Substitutions in a minibinder against an ArnR1-like protein

The target is an ArnR1-like winged helix-turn-helix domain-containing protein from Sulfolobaceae.

Target sequence: MRLPTLSVESSMTEIVSAKYKFLILLYQLGGEASWSEIFYKWRTSEISRYADELIAKGLVTDKWEKTKRIFQLTEKGNALVLKILEIENMVAQ

Starting binder: SLEDIDLVNPTPEEEARLMAAASEPERRQFERLLELSRRIRRVFDAAWEEGDFDSLPAHVLEVLEQQ

The two are predicted to dock like this:
């Protein structure tokens, strides 16, 4: 039996809460993405709720371009994602 | 097969299937993995509640070193 591999796309996001998964996905999309771009990759009804929690923590900001909601990692959010990736590398050892 | 089971966060049914099919060494390895995953999750949950993410890698390293 092989041990599970912890990664940003599968294992680490299953260990940690879904709010951290939102951050990781936003990072993978280039640090900025619309609501629809996130929904395309992650079919959950909870996108807005997770985003609001992350905004409250100062990890994400949003803006509106007409009818589009655009999310962006803050400096704090980006730094957190990098720490999560560091941890994934530690665990994979 | 056992390879289809999520060894990080199995459902109760998946865990039961794994335990029923696994050899003694495999069960011990699975239990260690589950405990490790739970401890890491607790570290992340605490960081979220406290709003302190700077110490997150160090706290996870402490968990890994206790293995």
């Amino acid at each position: 039996m092989r041990l599970p591999t912890l990664s940003v796309e599968s294992s680490m996001t299953e260990i940690v809460s879904a709010k951290y998964k939102f951050l990781i996905l936003l990072y993978q999309l280039g640090g900025e993405a619309s609501w629809s771009e996130i929904f395309y990759k992650w079919r959950t009804s909870e996108i807005s709720r997770y985003a609001d929690e992350l905004i409250a923590k100062g990890l994400v900001t949003d803006k509106w371009e007409k009818t589009k909601r655009i999310f962006q990692l803050t400096e704090k959010g980006n730094a957190l994602v990098l720490k999560i990736l560091e941890i994934e590398n530690m665990v994979a050892q | 097969s056992l390879e289809d089971i999520d060894l990080v966060n199995p459902t109760p049914e998946e865990e039961a299937r794994l335990m029923a099919a696994a050899s003694e060494p495999e069960r011990r390895q699975f239990e260690r993995l589950l405990e490790l995953s739970r401890r890491i999750r607790r570290v992340f949950d605490a960081a979220w509640e406290e709003g302190d993410f700077d110490s997150l890698p160090a706290h996870v390293l402490e968990v890994l070193e206790q293995q």

Every structure and binding outcome here is a computed prediction, with no laboratory measurement behind it.

Q: What happens when we change leucine 34 to aspartate, in a loop of the binder?

A: Predicted affinity rises, and this variant becomes the best design so far. Neither side chain holds a steady contact with the target, but the binder shifts position. Its Arg41 now lies against target Ser17, its Val8 loses its packing with target Ile15, and its Asp6 moves away from target Glu14. Separating those two negative charges may help, though any effect of Asp34 seems indirect.

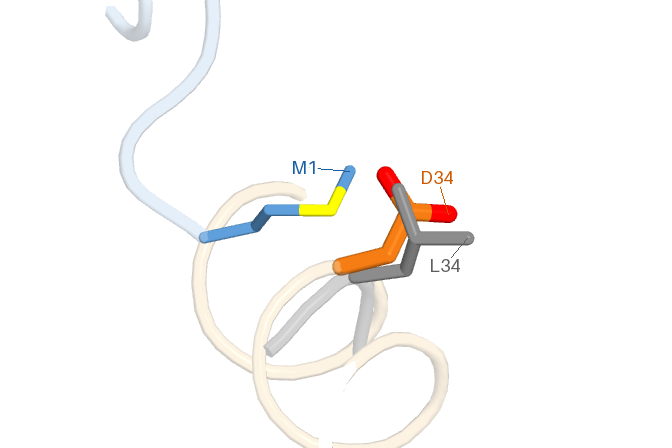
Leucine 34 to aspartate, with the old side chain in gray, the new one in orange and target Met1 in blue. The close-ups each come from a single predicted structure, whose polar contacts are dashed; the text counts only contacts that most of the models share.

Q: Keeping Asp34, what if we change valine 8 to glutamate in a loop, with serine 37 to glutamine and arginine 38 to lysine in helix 2?

A: The prediction hardly moves, and none is kept. The longer Gln37 rests against target Ile15, which serine only grazed. Glu8 loses valine's faint contact with target Glu14, and position 38 has no steady partner either way.

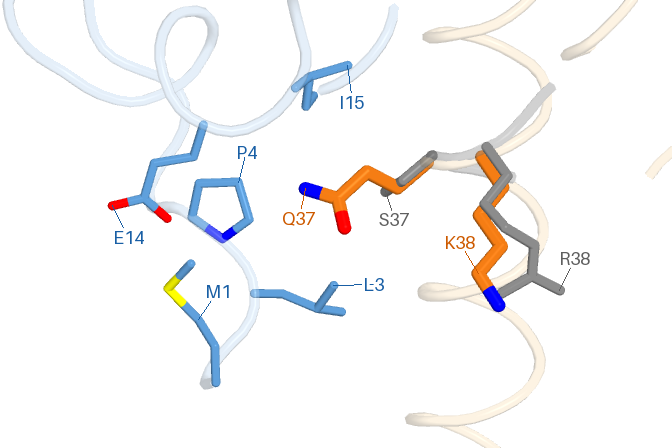
Serine 37 to glutamine and arginine 38 to lysine, with target Met1, Leu3, Pro4, Glu14 and Ile15.

Q: How does glutamate 49 to proline, in helix 2, fare?

A: The variant is far less likely to bind, by the model. Glu49 only brushed target Lys57, yet the binder can no longer be placed with confidence. Proline lacks the backbone hydrogen that a helix uses for bonding, so it probably distorts the helix beside binder Trp48, which has a broad footprint on the target.

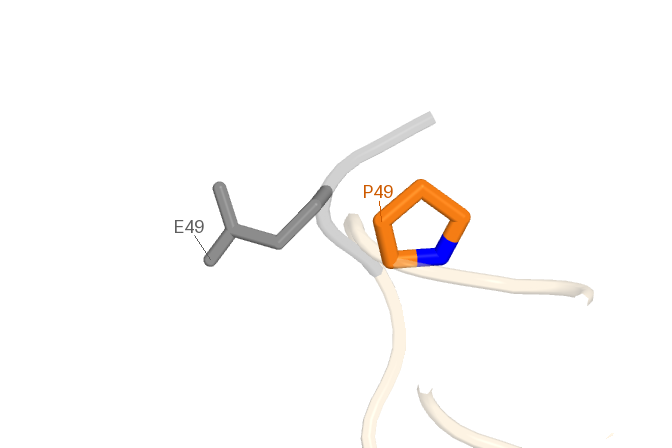
Glutamate 49 to proline, overlaid on the earlier design's pose, with no target residue near enough to draw.

Q: What does valine 8 to glutamate do by itself?

A: Predicted affinity stays level, and valine remains. The light touch on target Glu14 disappears again. Elsewhere, binder Trp48 gains a backbone hydrogen bond to target Tyr20, while binder Leu56 parts from target Ile87.

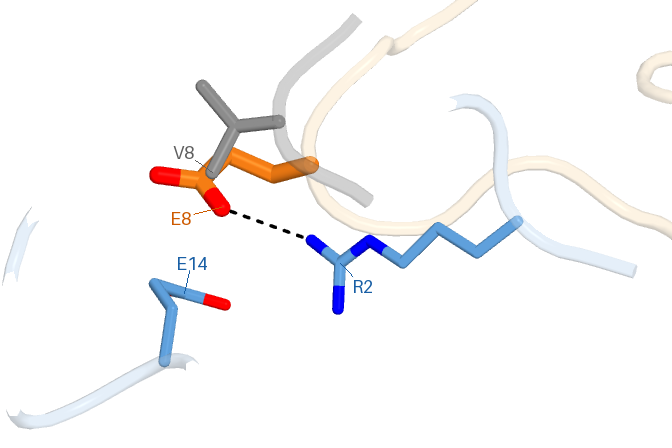
Valine 8 to glutamate, with the old binder overlaid on the new pose and target Arg2 and Glu14 drawn.

Q: Suppose we combine methionine 19 to glutamate in helix 1 with serine 37 to glutamine and tryptophan 48 to phenylalanine in helix 2?

A: This comes out about even in the prediction and is not adopted. Phe48 keeps tryptophan's contacts with target Lys19, Tyr20, Glu53, Leu54 and Lys57, but misses Leu59, suggesting that a smaller aromatic ring can do much of the job. Gln37 again meets target Ile15, and position 19 has no lasting contact before or after. Binder Glu49 gains a backbone hydrogen bond to target Lys57, while binder Arg41 loses its hydrogen bond to target Ile15 and its contacts with Val16 and Ser17.

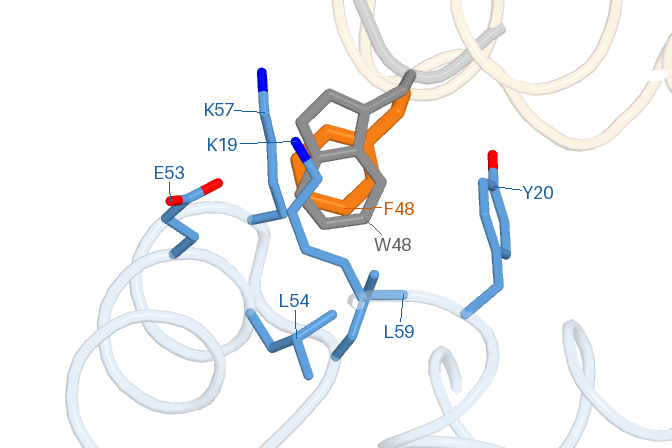
Tryptophan 48 to phenylalanine, among target Lys19, Tyr20, Glu53, Leu54, Lys57 and Leu59.

Q: And glutamate 26 to aspartate, in helix 1?

A: Binding is predicted to be much the same, so Glu26 stays. The substitution shortens the side chain but preserves its charge, and neither version steadily engages the target. The backbone hydrogen bond from binder Trp48 to target Tyr20 appears again, without evident benefit.

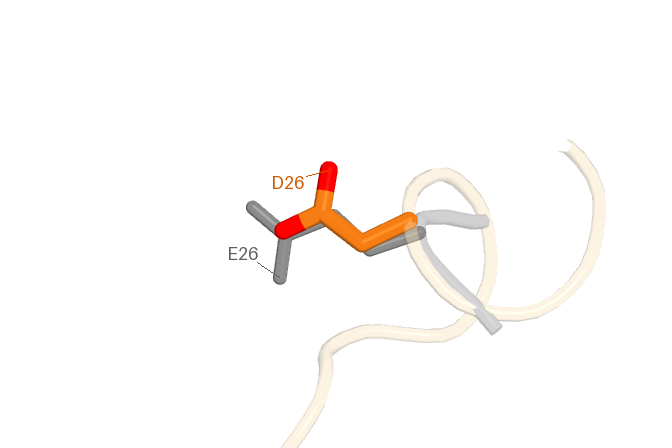
Glutamate 26 to aspartate, with no target residue close enough to show.

Q: What about asparagine 9 to isoleucine in a loop, aspartate 45 to leucine in helix 2 and leucine 64 to lysine in helix 3?

A: Predicted affinity falls sharply. Leu64 lay against target Met90 and Val91; lysine still touches Val91 and hydrogen bonds to the backbone of target Met90 and Gln93. Ile9 picks up target Glu14, and position 45 still only skims target Ser17. Binder Ile40 reaches target Val91, but binder Arg41 loses target Val16 and Ser17, and binder Pro57 loses target Glu86. A charge on a hydrophobic patch may be costly, although the blame cannot be assigned to one substitution.

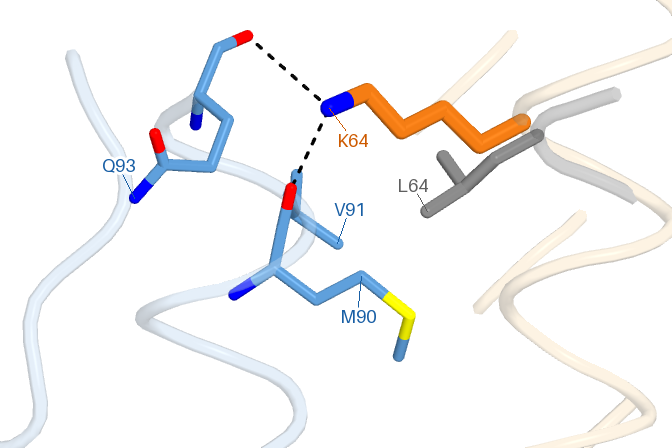
Leucine 64 to lysine, beside target Met90, Val91 and Gln93.

Q: What follows from changing tryptophan 48 to aspartate?

A: It is predicted to impair binding severely, and no reliable pose emerges. Tryptophan spanned target Tyr20, Leu54 and Leu59 along with Lys19, Glu53 and Lys57. Those lysines might seem to invite an acid, but a short, charged side chain presumably cannot replace the broad nonpolar face of a ring.

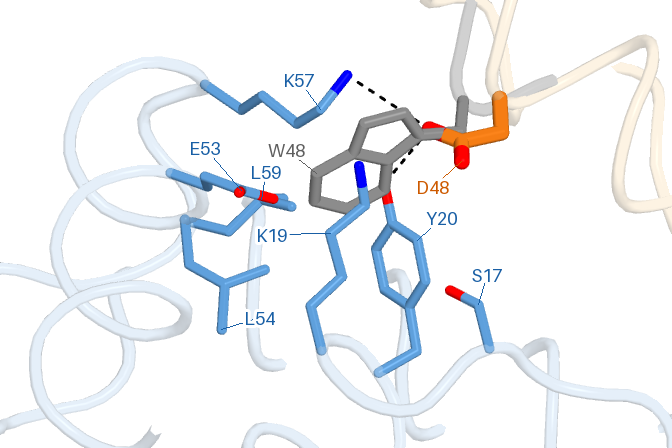
Tryptophan 48 to aspartate, with target residues including Lys19, Tyr20, Leu54, Lys57 and Leu59.

Q: How does the model respond to isoleucine 40 to phenylalanine, in helix 2?

A: The variant comes out far behind in the prediction. Phenylalanine retains isoleucine's contact with target Ile15 and adds Val91, but the binder moves. Its Arg41 comes off target Val16 and Ser17, and its Pro57 off target Glu86. The ring may be too bulky to let the rest of the interface settle.

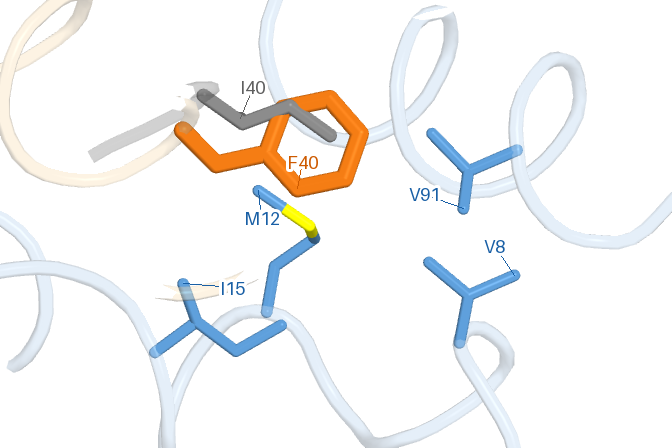
Isoleucine 40 to phenylalanine, with target Val8, Met12, Ile15 and Val91.

Q: What if we change phenylalanine 53 to tryptophan, in helix 3?

A: By the model, binding is about as likely as before, and Phe53 is retained. Tryptophan keeps the contacts with target Tyr20, Leu59, Lys76 and Leu80, reaches Lys57 and hydrogen bonds to Tyr20. The salt bridge from binder Asp54 to target Lys83 is lost, so gains and losses may cancel.

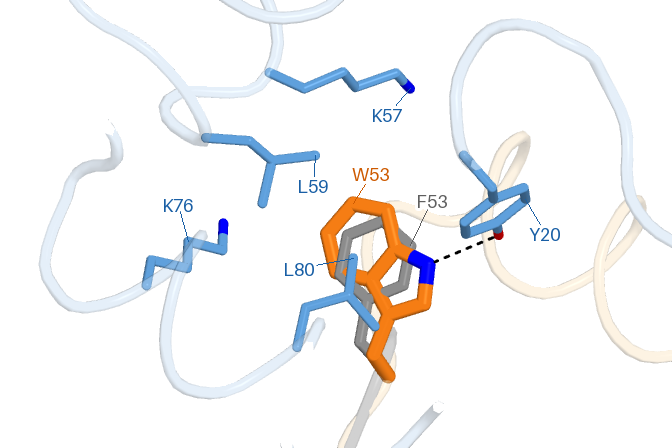
Phenylalanine 53 to tryptophan, among target Tyr20, Lys57, Leu59, Lys76 and Leu80.

Q: Now take phenylalanine 44 to tyrosine in helix 2, with aspartate 54 to asparagine and proline 57 to leucine in helix 3. Which way does it go?

A: Predicted affinity falls a long way. Tyr44 keeps the same target neighbours, Met12, Val16, Tyr20, Ile84 and Ile87, but brings a hydroxyl into largely hydrophobic surroundings. Neutral Asn54 gives up the salt bridge to target Lys83. Leu57 touches target Met90 in place of proline's Lys83, Glu86 and Ile87, and binder Leu64 loses that methionine. Any of these could contribute, and the variant does not separate them.

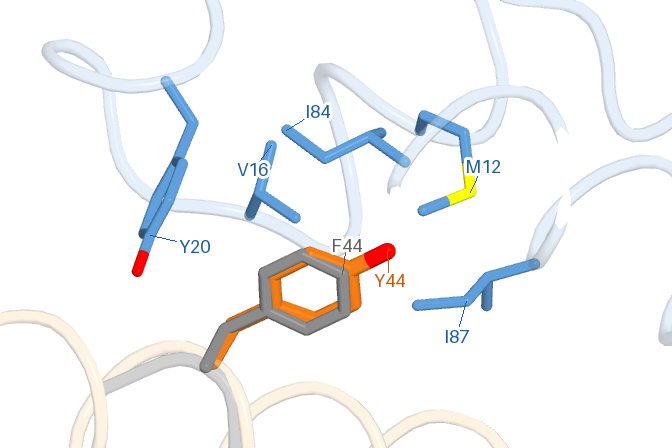
Phenylalanine 44 to tyrosine, among target Met12, Val16, Tyr20, Ile84 and Ile87.

Q: What does reversing a charge do, with glutamate 49 to arginine?

A: Predicted binding is essentially unchanged, and glutamate stays. Arginine loses the marginal contact with target Lys57 and finds no steady replacement. Since either charge is tolerated, proline's effect here more likely came from the backbone.

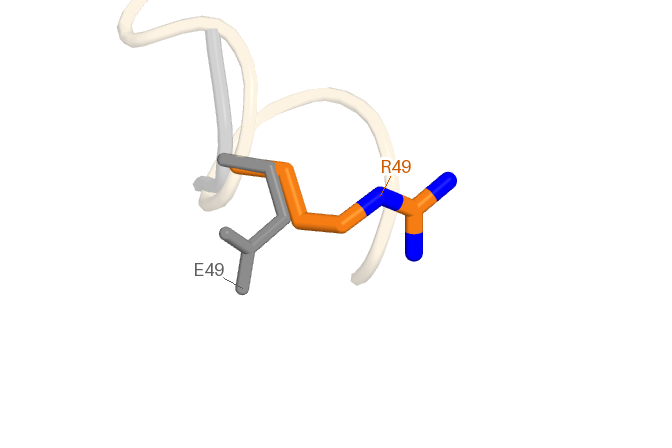
Glutamate 49 to arginine, with no target residue within drawing distance.

Q: Where does tryptophan 48 to glutamate leave the design?

A: It comes out behind in the prediction. In a shifted pose, Glu48 forms a salt bridge with target Lys19 and a hydrogen bond to Tyr20, but abandons Glu53, Leu54, Lys57 and Leu59. Binder Arg41 also loses its hold on target Ile15 and Ser17. The new bonds, and some fresh contacts elsewhere, apparently do not repay the loss of aromatic packing.

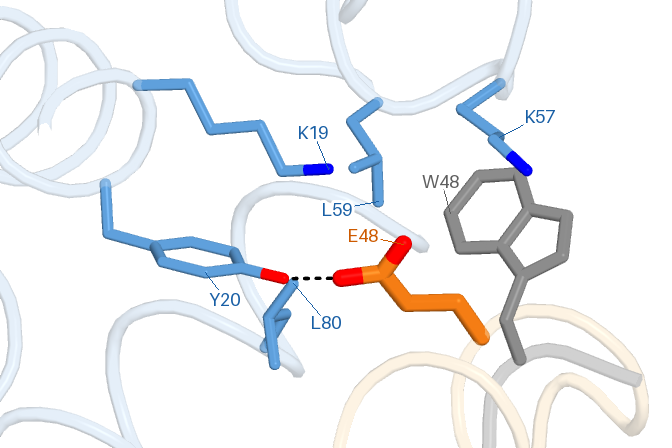
Tryptophan 48 to glutamate, with the old binder overlaid on the new pose and target Lys19, Tyr20, Lys57, Leu59 and Leu80 drawn.

Q: What about arginine 41 to glutamate, in helix 2?

A: This substitution is predicted to impair binding. Arginine lay along target Ile15, Val16 and Ser17 and hydrogen bonded to the Ile15 backbone, whereas glutamate keeps only the packing against Ile15. It is shorter and cannot donate a hydrogen bond to a backbone carbonyl, which plausibly explains the loss.

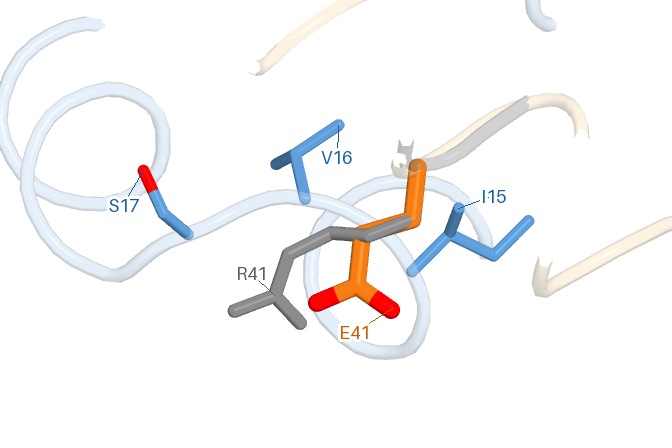
Arginine 41 to glutamate, beside target Ile15, Val16 and Ser17.

Q: Suppose we change isoleucine 40 to tyrosine, phenylalanine 44 to isoleucine and phenylalanine 53 to valine together?

A: The model finds this variant much less likely to bind and cannot place it convincingly. Ile40 touched target Ile15, while the phenylalanines covered hydrophobic patches around target Tyr20. Shrinking both may leave gaps, and tyrosine may crowd position 40, but their separate effects are unknown.

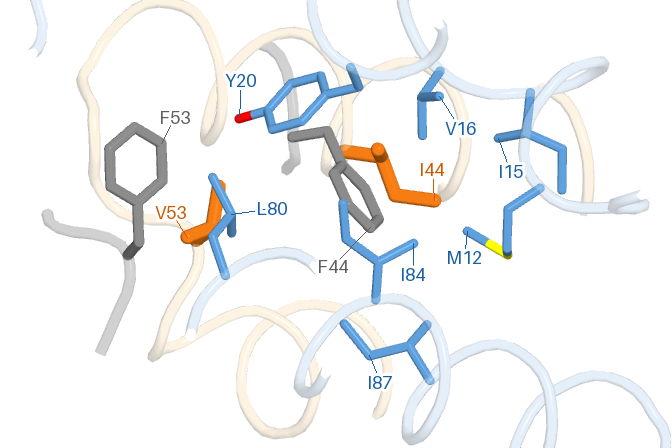
Phenylalanine 44 to isoleucine and phenylalanine 53 to valine, overlaid on the earlier design's pose, with target residues including Met12, Tyr20, Leu80 and Ile87.

Q: What comes of combining valine 8 to glutamate, methionine 19 to glutamate and serine 37 to glutamine?

A: The combination is predicted to improve binding, and all three are kept. Gln37 settles against target Ile15, while Glu8 and Glu19 make no steady contact. The pose shifts and binder helix 1 joins in: Glu26 hydrogen bonds to the backbone of target Ala18, and Gln29 to that of target Thr13 and Glu14. These bonds may explain the gain. Each substitution appeared earlier in a variant that made no difference, so none earns the credit alone.

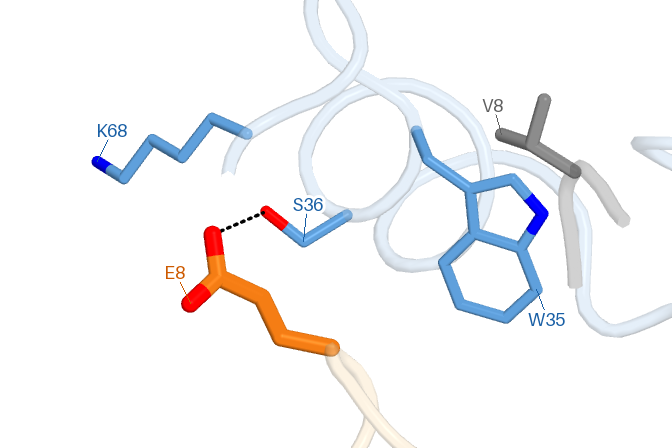
Valine 8 to glutamate, with the old binder overlaid on the new pose and target Trp35, Ser36 and Lys68 drawn.

That variant is the best overall, carrying Glu8, Glu19, Asp34 and Gln37. It comes out far ahead of the starting binder in the prediction, with a confidently modelled interface.

Final binder: SLEDIDLENPTPEEEARLEAAASEPERRQFERLDELQRRIRRVFDAAWEEGDFDSLPAHVLEVLEQQ

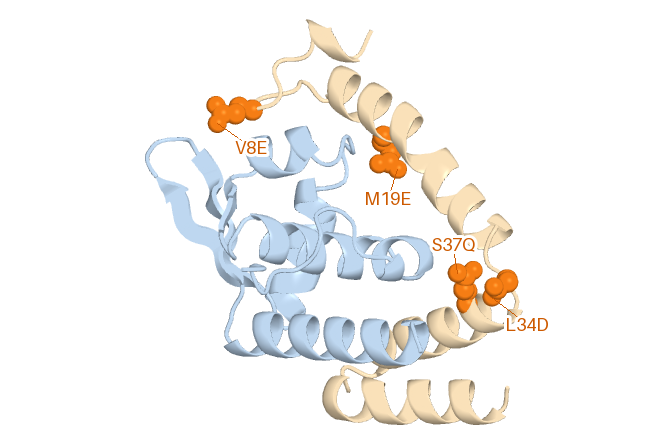
The whole final complex, with the target in pale blue, the binder in pale orange and the side chains that differ from the start as orange spheres.

For this target, the predictions favor aromatic side chains at binder positions 44, 48 and 53, gathered around target Tyr20. The best design uses Phe44, Trp48 and Phe53, though Phe48 and Trp53 appear tolerated. Beside target Ile15, they favor a modest hydrophobic residue such as binder Ile40 and a long hydrogen bond donor such as binder Arg41. Binder Leu56, Pro57, Val60 and Leu64 supply a nonpolar face toward target Ile87, Met90 and Val91, binder Asp54 pairs with target Lys83, and polar binder Glu26 and Gln29 reach the target's backbone.

The predictions argue against acids at binder positions 41 and 48, a bulky ring at 40 and proline at 49. They favor leaving the central contacts intact and varying the residues around them, sometimes in combination.